Mutations at a nanobody interface with 3-hydroxyacyl-ACP dehydratase

A surface of strands and loops that mixes hydrophobic side chains with charged ones poses a double problem: a binder must cover the nonpolar groups while leaving nearby charges either paired or in water. The site examined here, on 3-hydroxyacyl-ACP dehydratase from Arcobacteraceae, was such a surface, and the binder was a 124-residue nanobody. All structures were predicted, and every change in binding was computed from them rather than measured.

Target sequence: MNLPHQAPIRFAKEIIDKGENFFIIKCSFPYIPTLPMISEAAAQSSAAFAQDNKEPIIGFLVSLKNIEKISEFTKEDYQIIISKSFNFGNMTEYKFEVSDEYTIYAKGELTIAFKTN

Starting nanobody: DVQLVESGGGLVQPGGSLRLSCAYSGSISSVFLMDWYRQAPGKERELVAGIDSDGTNYADSTNYADSVKGRFTISRDSAKNTVYLQMNSLKPEDTAVYYCNAVIRGTSPYRQYWGQGTQVTVSS

Residues were numbered sequentially along each chain, not by an antibody scheme. In the starting model, binder Leu33, Val103 and Gln112 gathered around target Phe22, while binder Phe32 and Tyr110 lay against target Ile81. Binder Asp52, Asp54 and Arg105 formed salt bridges with target Lys95, Lys107 and Glu97, respectively. Each round mutated the running best and was compared with it.

Round 1 introduced L33G in CDR1, and predicted affinity was lower. Leu33 had rested against target Phe22, and the variant could not be placed on the target with confidence. Glycine probably removed useful hydrophobic cover and may also have loosened the loop.

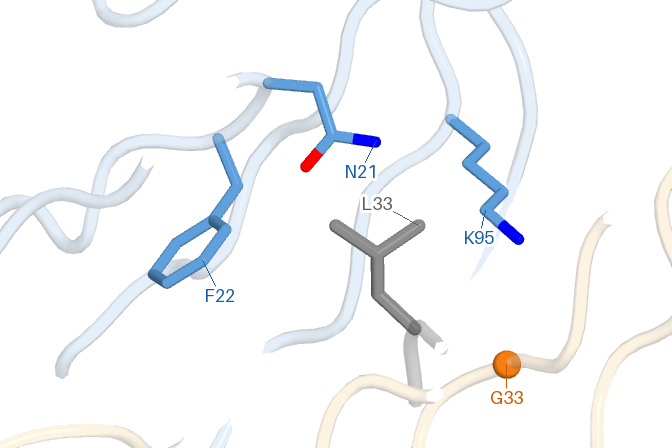
L33G near target Asn21, Phe22 and Lys95, with the old side chain in gray, the new residue in orange and the target residues in blue. Here and below, any dashes link polar atoms that lie close in one sampled model; a bond that most other predictions lack is treated as absent in the text.

Round 2 combined R105Y and Q112I in CDR3 and gave a poorer predicted binder. Arg105 had paired with target Glu97 and lain against target Ile104, while Gln112 had contacted target Phe22. No reliable binding mode emerged, so the loss of the charge could not be separated from that of the amide.

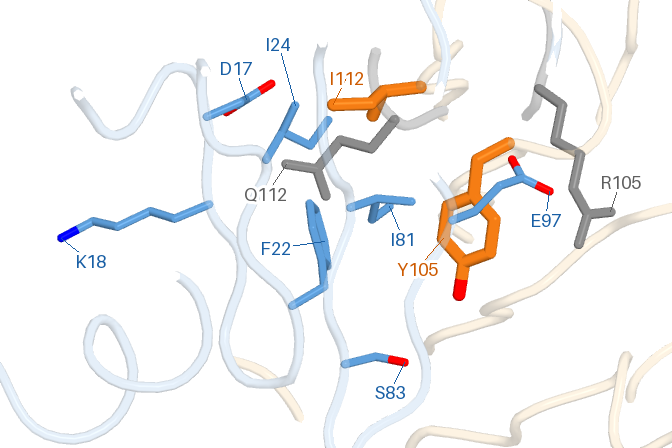
R105Y and Q112I, with target residues including Asp17, Phe22 and Glu97.

In round 3, the CDR3 mutation T107R gave higher predicted affinity and became the running best. Threonine and arginine alike only grazed target Glu101. The nanobody shifted, however, so that its Arg111 gained a hydrogen bond to target Gln79 and its Tyr110 left target Ile24. A positive charge may have suited this acidic loop, but no direct contact explained the gain.

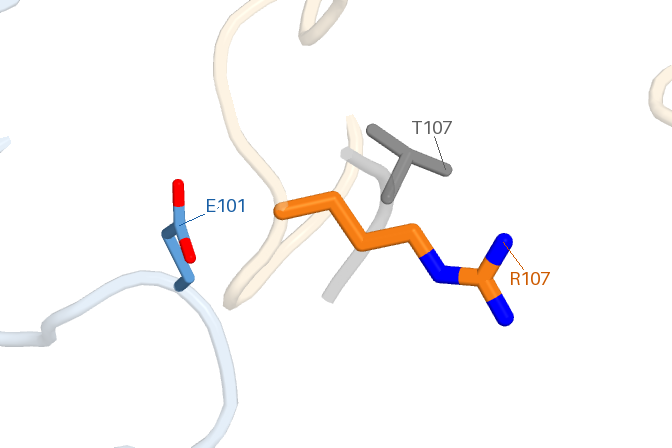
T107R beside target Glu101.

The round 4 variant, with D54N in CDR2 and N101Q in CDR3, was expected to be a weaker binder. In the running best, Asp54 now paired with target Lys95, and Asn101 lay at the fringe of target Phe22. The variant had no dependable placement, leaving both the neutralized charge and the longer amide as possible causes.

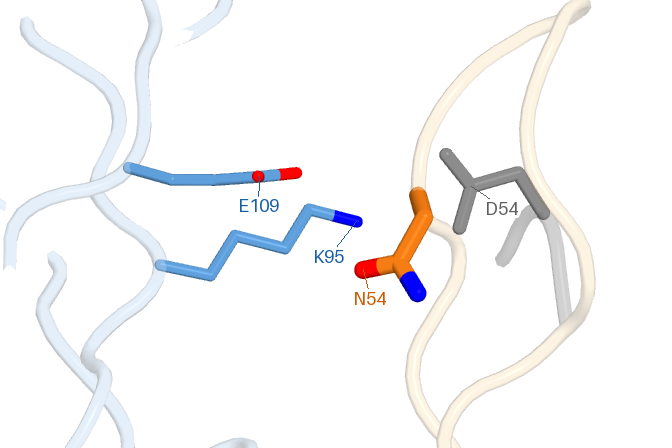
D54N laid onto the earlier design's pose, with target Lys95 and Glu109.

Round 5 paired D35E in CDR1 with S108D in CDR3, and predicted affinity was lower. Glu35 kept the hydrogen bond to target Asn21, but Asp108 lost the one serine had made to target Gln79. As the pose moved, binder Arg111 also released Gln79, although binder Tyr110 gained contacts with target Ile24, Ile81 and Glu97. Extra negative charge near an acidic surface may have outweighed those gains.

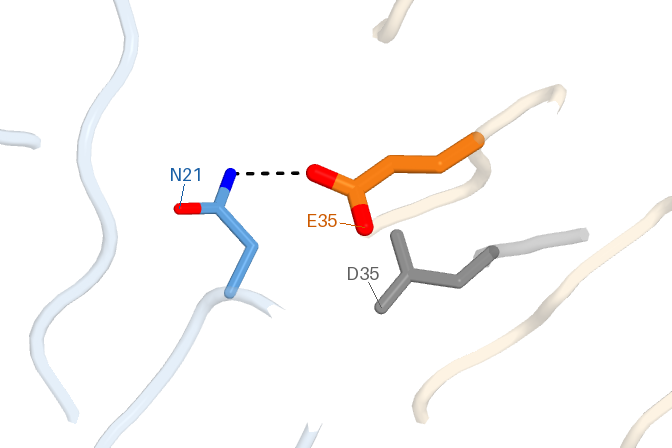
D35E beside target Asn21.

D35S and N101G, tested together in round 6, made a poorer predicted binder. They shortened the side chain that bonded to target Asn21 and removed the one that skimmed target Phe22. The modelled complex was too uncertain to show which mattered.

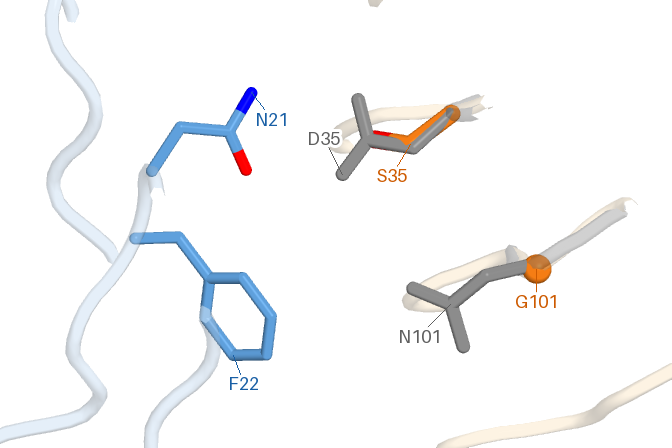
D35S and N101G laid onto the earlier design's pose, with target Asn21 and Phe22.

Round 7 tested D35I alone, and predicted affinity was far lower, with no convincing pose. An isoleucine side chain cannot accept the hydrogen bond that Asp35 shared with target Asn21. This suggested a preference for a short carboxylate, consistent with the glutamate and serine variants, although each of those had carried a second mutation.

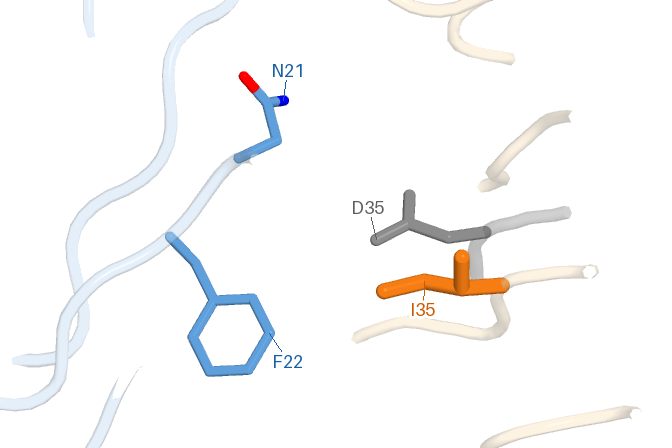
D35I with target Asn21 and Phe22.

In round 8, S29N in CDR1 produced a better predicted binder and was carried forward. Neither residue held a steady contact with the target, so the benefit appeared indirect. In the shifted pose, binder Phe32 reached target Ile82, binder Pro109 met target Glu101 and binder Tyr110 settled against target Ile81. Binder Arg105 lost its salt bridge to target Glu97, and binder Arg111 its bond to target Gln79.

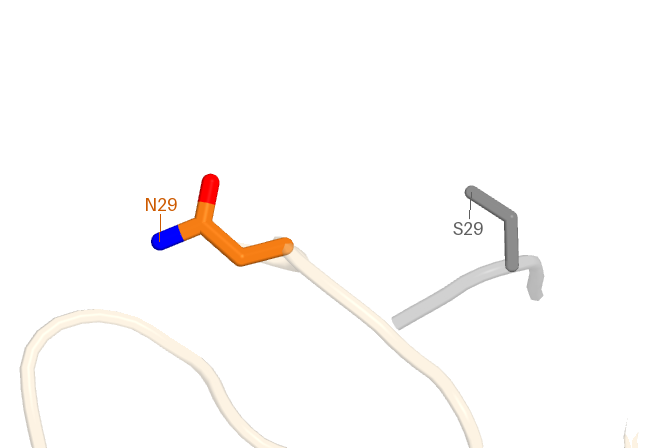
S29N with the old binder laid onto the new pose and no target residue close enough to draw.

Round 9 brought V103P and S108G into CDR3; predicted affinity was higher, and both were kept. Proline covered target Phe22 and Ile81 as valine had, and position 108 still only brushed target Glu101. Elsewhere, binder Leu33 and Asp35 replaced Leu47 against target Asn21, binder Arg105 bonded to the backbone of target Asp100, and binder Asp52 lost packing against target Lys95. Proline restricts a backbone and glycine frees it, so the pair may have improved the loop's shape, but neither could be credited alone.

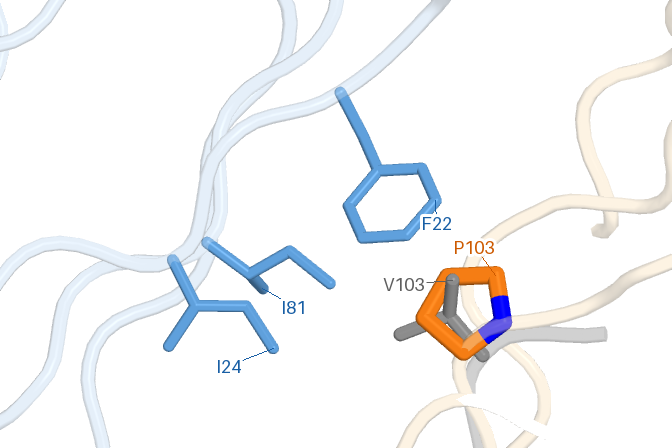
V103P with target Phe22, Ile24 and Ile81.

With Y110R in CDR3, the round 10 design was expected to be a much weaker binder. Tyr110 had lain across target Ile81 and Glu97 and hydrogen-bonded to the latter, whereas arginine made only glancing contact with target Asp17. The pose shifted, and binder Arg105 traded its bonds to the backbone of target Asp100 and Glu101 for a salt bridge with Glu97. That rearrangement apparently did not make up for the lost tyrosine contacts.

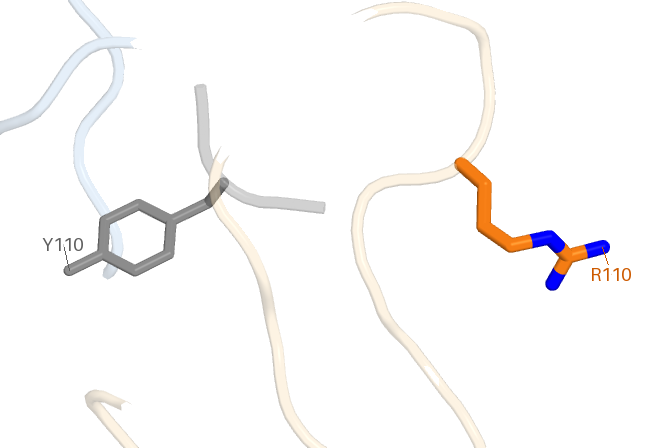
Y110R with the old binder laid onto the new pose and no target residue within drawing range.

N101M in round 11 left predicted affinity about the same and was not retained. Methionine made fuller contact with target Phe22 than asparagine had. Binder Leu47 and Asp52 regained packing against target Asn21 and Lys95, respectively, while binder Leu33 and Asp35 lost theirs against Asn21, so the changes may have cancelled.

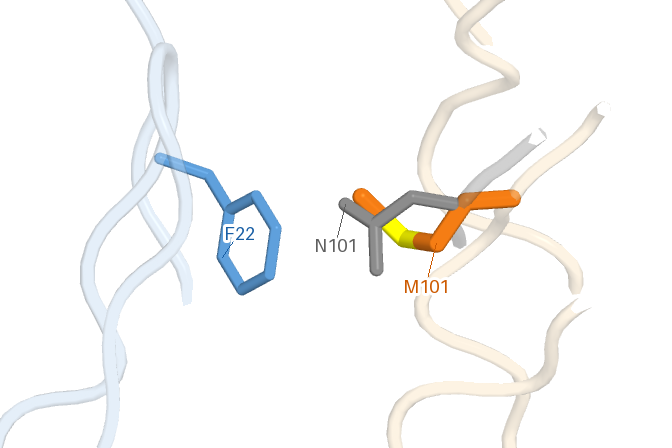
N101M beside target Phe22.

Round 12 combined F32W in CDR1 with Y110G and yielded a far poorer predicted binder, which could not be docked reliably. Phe32 had been seated among target Ile81, Ile82, Ser83, Lys95, Phe96 and Glu97. Tryptophan may have been too large for that seat, and glycine removed the ring that covered target Ile81 and Glu97. Either or both could have been responsible.

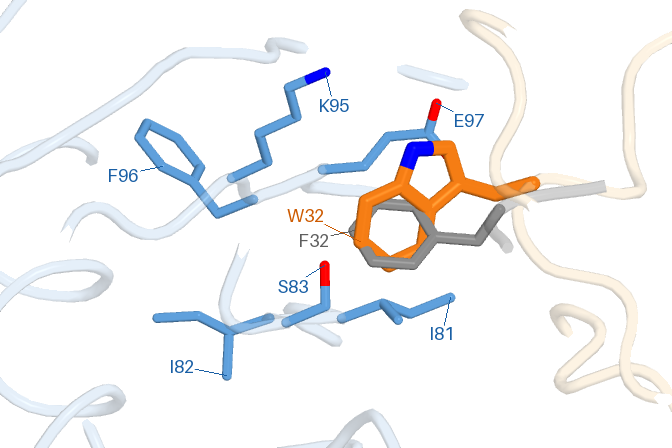
F32W with target Ile81, Ile82, Ser83, Lys95, Phe96 and Glu97.

After Q112H in round 13, predicted affinity was far lower. Gln112 had hydrogen-bonded to target Asp17 and the backbone of target Lys18 while resting on target Phe22. Histidine kept only the Phe22 contact, and binder Asp35 lost packing against target Asn21. The reach and hydrogen bonding of the amide therefore seemed important, in keeping with the earlier variant containing Q112I.

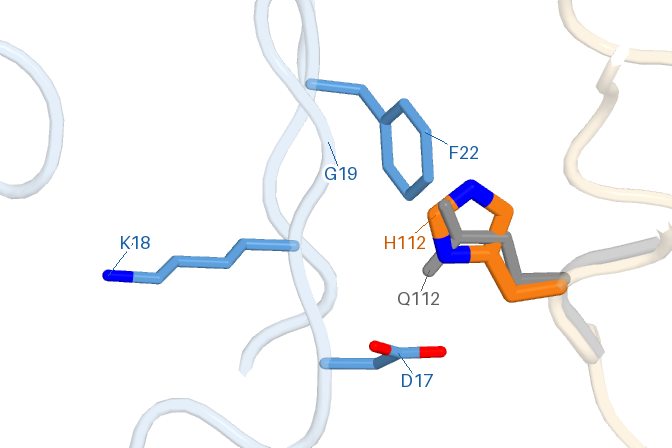
Q112H with target Asp17, Lys18, Gly19 and Phe22.

Round 14 tested D54Q, which gave a comparable predicted binder and left the running best in place. The salt bridge to target Lys95 gave way to marginal contacts with target Ser85, Lys95 and Glu109. Compensation may have come from the binder's Phe32, which gained a backbone hydrogen bond to Lys95, and its Asp52, which packed against that lysine.

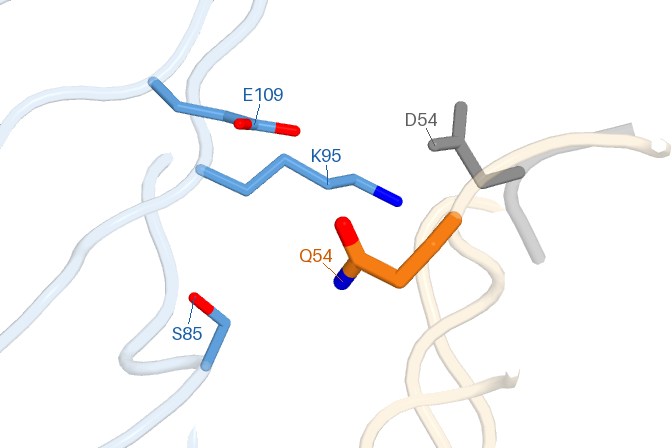
D54Q with target Ser85, Lys95 and Glu109.

In round 15, S30R in CDR1 left predicted affinity essentially unchanged and was set aside. Serine had scarcely reached target Glu97 and Ile104, whereas arginine lay against both and formed a salt bridge with the glutamate. It also approached target Lys107, where repulsion may have offset the gain.

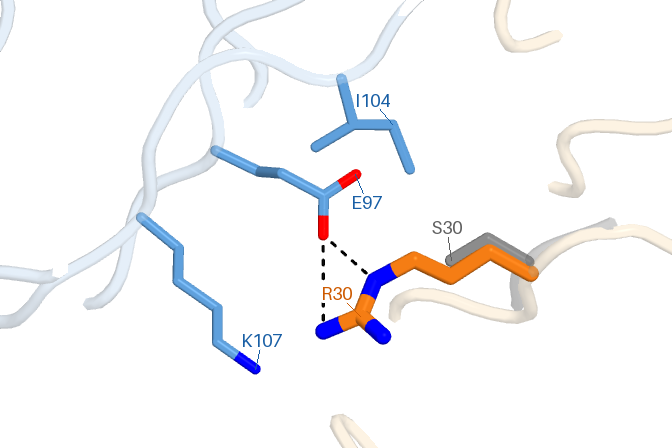
S30R with target Glu97, Ile104 and Lys107.

The D54E variant of round 16 was expected to bind about as well as the running best and was not adopted. Glutamate kept the charge but only brushed target Lys95. Together with D54Q, this suggested that the salt bridge from binder position 54 was dispensable.

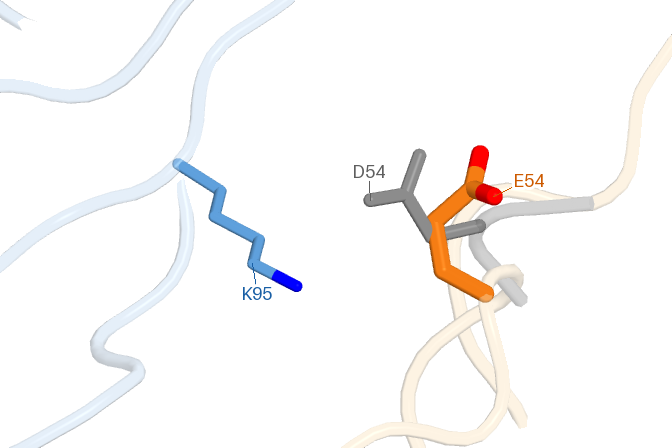
D54E beside target Lys95.

Round 17 combined R105L with Y110R, and this better predicted binder became the running best. Arg105 had bonded to the backbone of target Asp100, Glu101 and Tyr102 and touched target Ile104; leucine simply rested against Glu101. Arg110 now stretched over target Ile24 and Ile81 and replaced the tyrosine's hydrogen bond to target Glu97 with a salt bridge. Binder Asn29 took up the Tyr102 backbone and binder Ser30 engaged Glu97 and Ile104, although binder Leu33 and Asp35 lost packing against target Asn21. Because Y110R alone had fared so badly, removing Arg105 plausibly relieved competition between the arginines for Glu97. R105L was not tested alone.

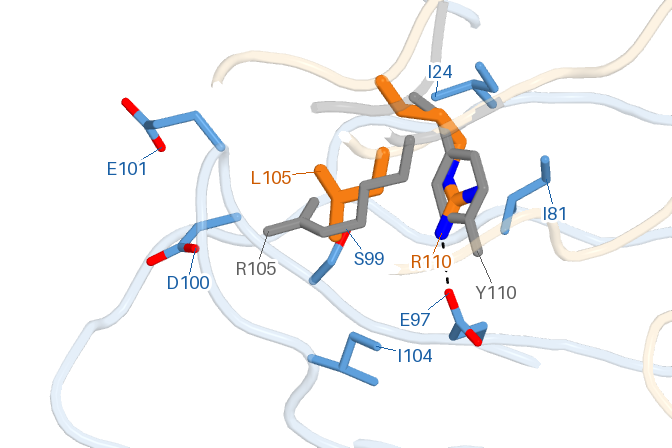
R105L and Y110R, with target residues including Ile24, Ile81, Glu97 and Glu101.

Round 18 paired D52S in CDR2 with P109R in CDR3, and predicted affinity was far lower. Serine lost the packing and salt bridge that Asp52 had made with target Lys95. Arginine exchanged the proline's packing against target Glu101 for faint contacts with target Ile16, Gln79 and Glu101. Binder Phe32 also withdrew from target Ile82 and Ser83, and binder Leu47 from target Asn21. A lost ion pair and a looser loop were both plausible causes.

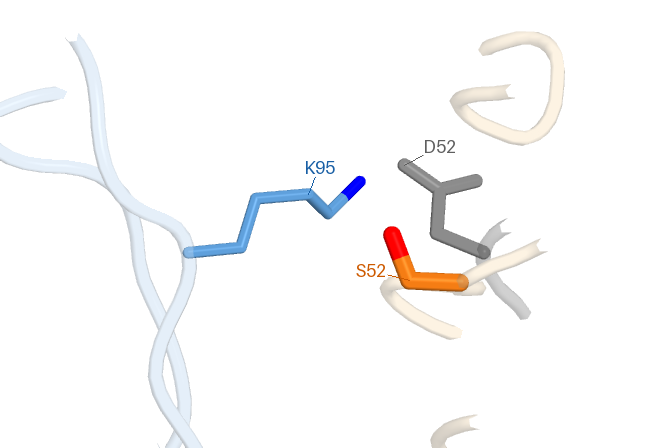
D52S beside target Lys95.

The best design overall was that of round 17, carrying S29N, V103P, R105L, T107R, S108G and Y110R. It was expected to be a far stronger binder than the starting nanobody, and its interface was modelled with confidence.

Final nanobody: DVQLVESGGGLVQPGGSLRLSCAYSGSINSVFLMDWYRQAPGKERELVAGIDSDGTNYADSTNYADSVKGRFTISRDSAKNTVYLQMNSLKPEDTAVYYCNAPILGRGPRRQYWGQGTQVTVSS

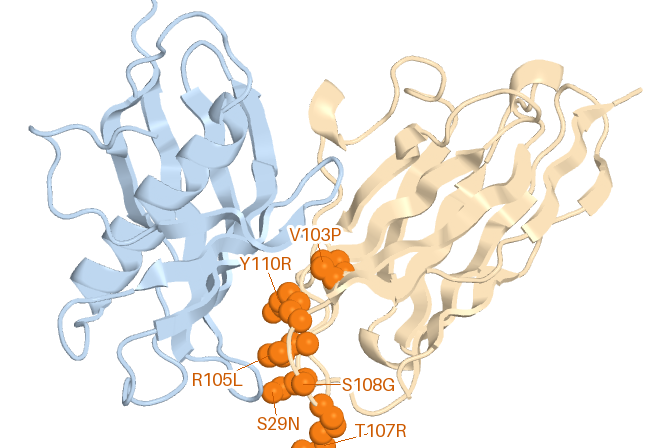
The whole final complex, with the target in pale blue, the binder in pale orange and the side chains that differ from the start as orange spheres.

Overall, the predictions favored a binder that covered target Phe22 and Ile81 with hydrophobic side chains, here Phe32, Leu33 and Pro103. Around that core they favored well-fitted polar partners: binder Asp35 for target Asn21, binder Gln112 for target Asp17 and the Lys18 backbone, and probably binder Asp52 for target Lys95. Binder position 110 did best spanning target Ile81 and bonding to Glu97, through tyrosine or, once position 105 was leucine, arginine. Binder Asn29 and Arg107 were favored for less direct reasons, while position 54 tolerated glutamine or glutamate, and added contacts at positions 30 and 101 brought no clear gain. The predictions disfavored glycine at 33, isoleucine at 35, histidine at 112 and arginines at both 105 and 110. On the weaker evidence of paired mutations, they also argued against enlarging binder Phe32, shortening Asp52, replacing Pro109 or placing an acid at 108.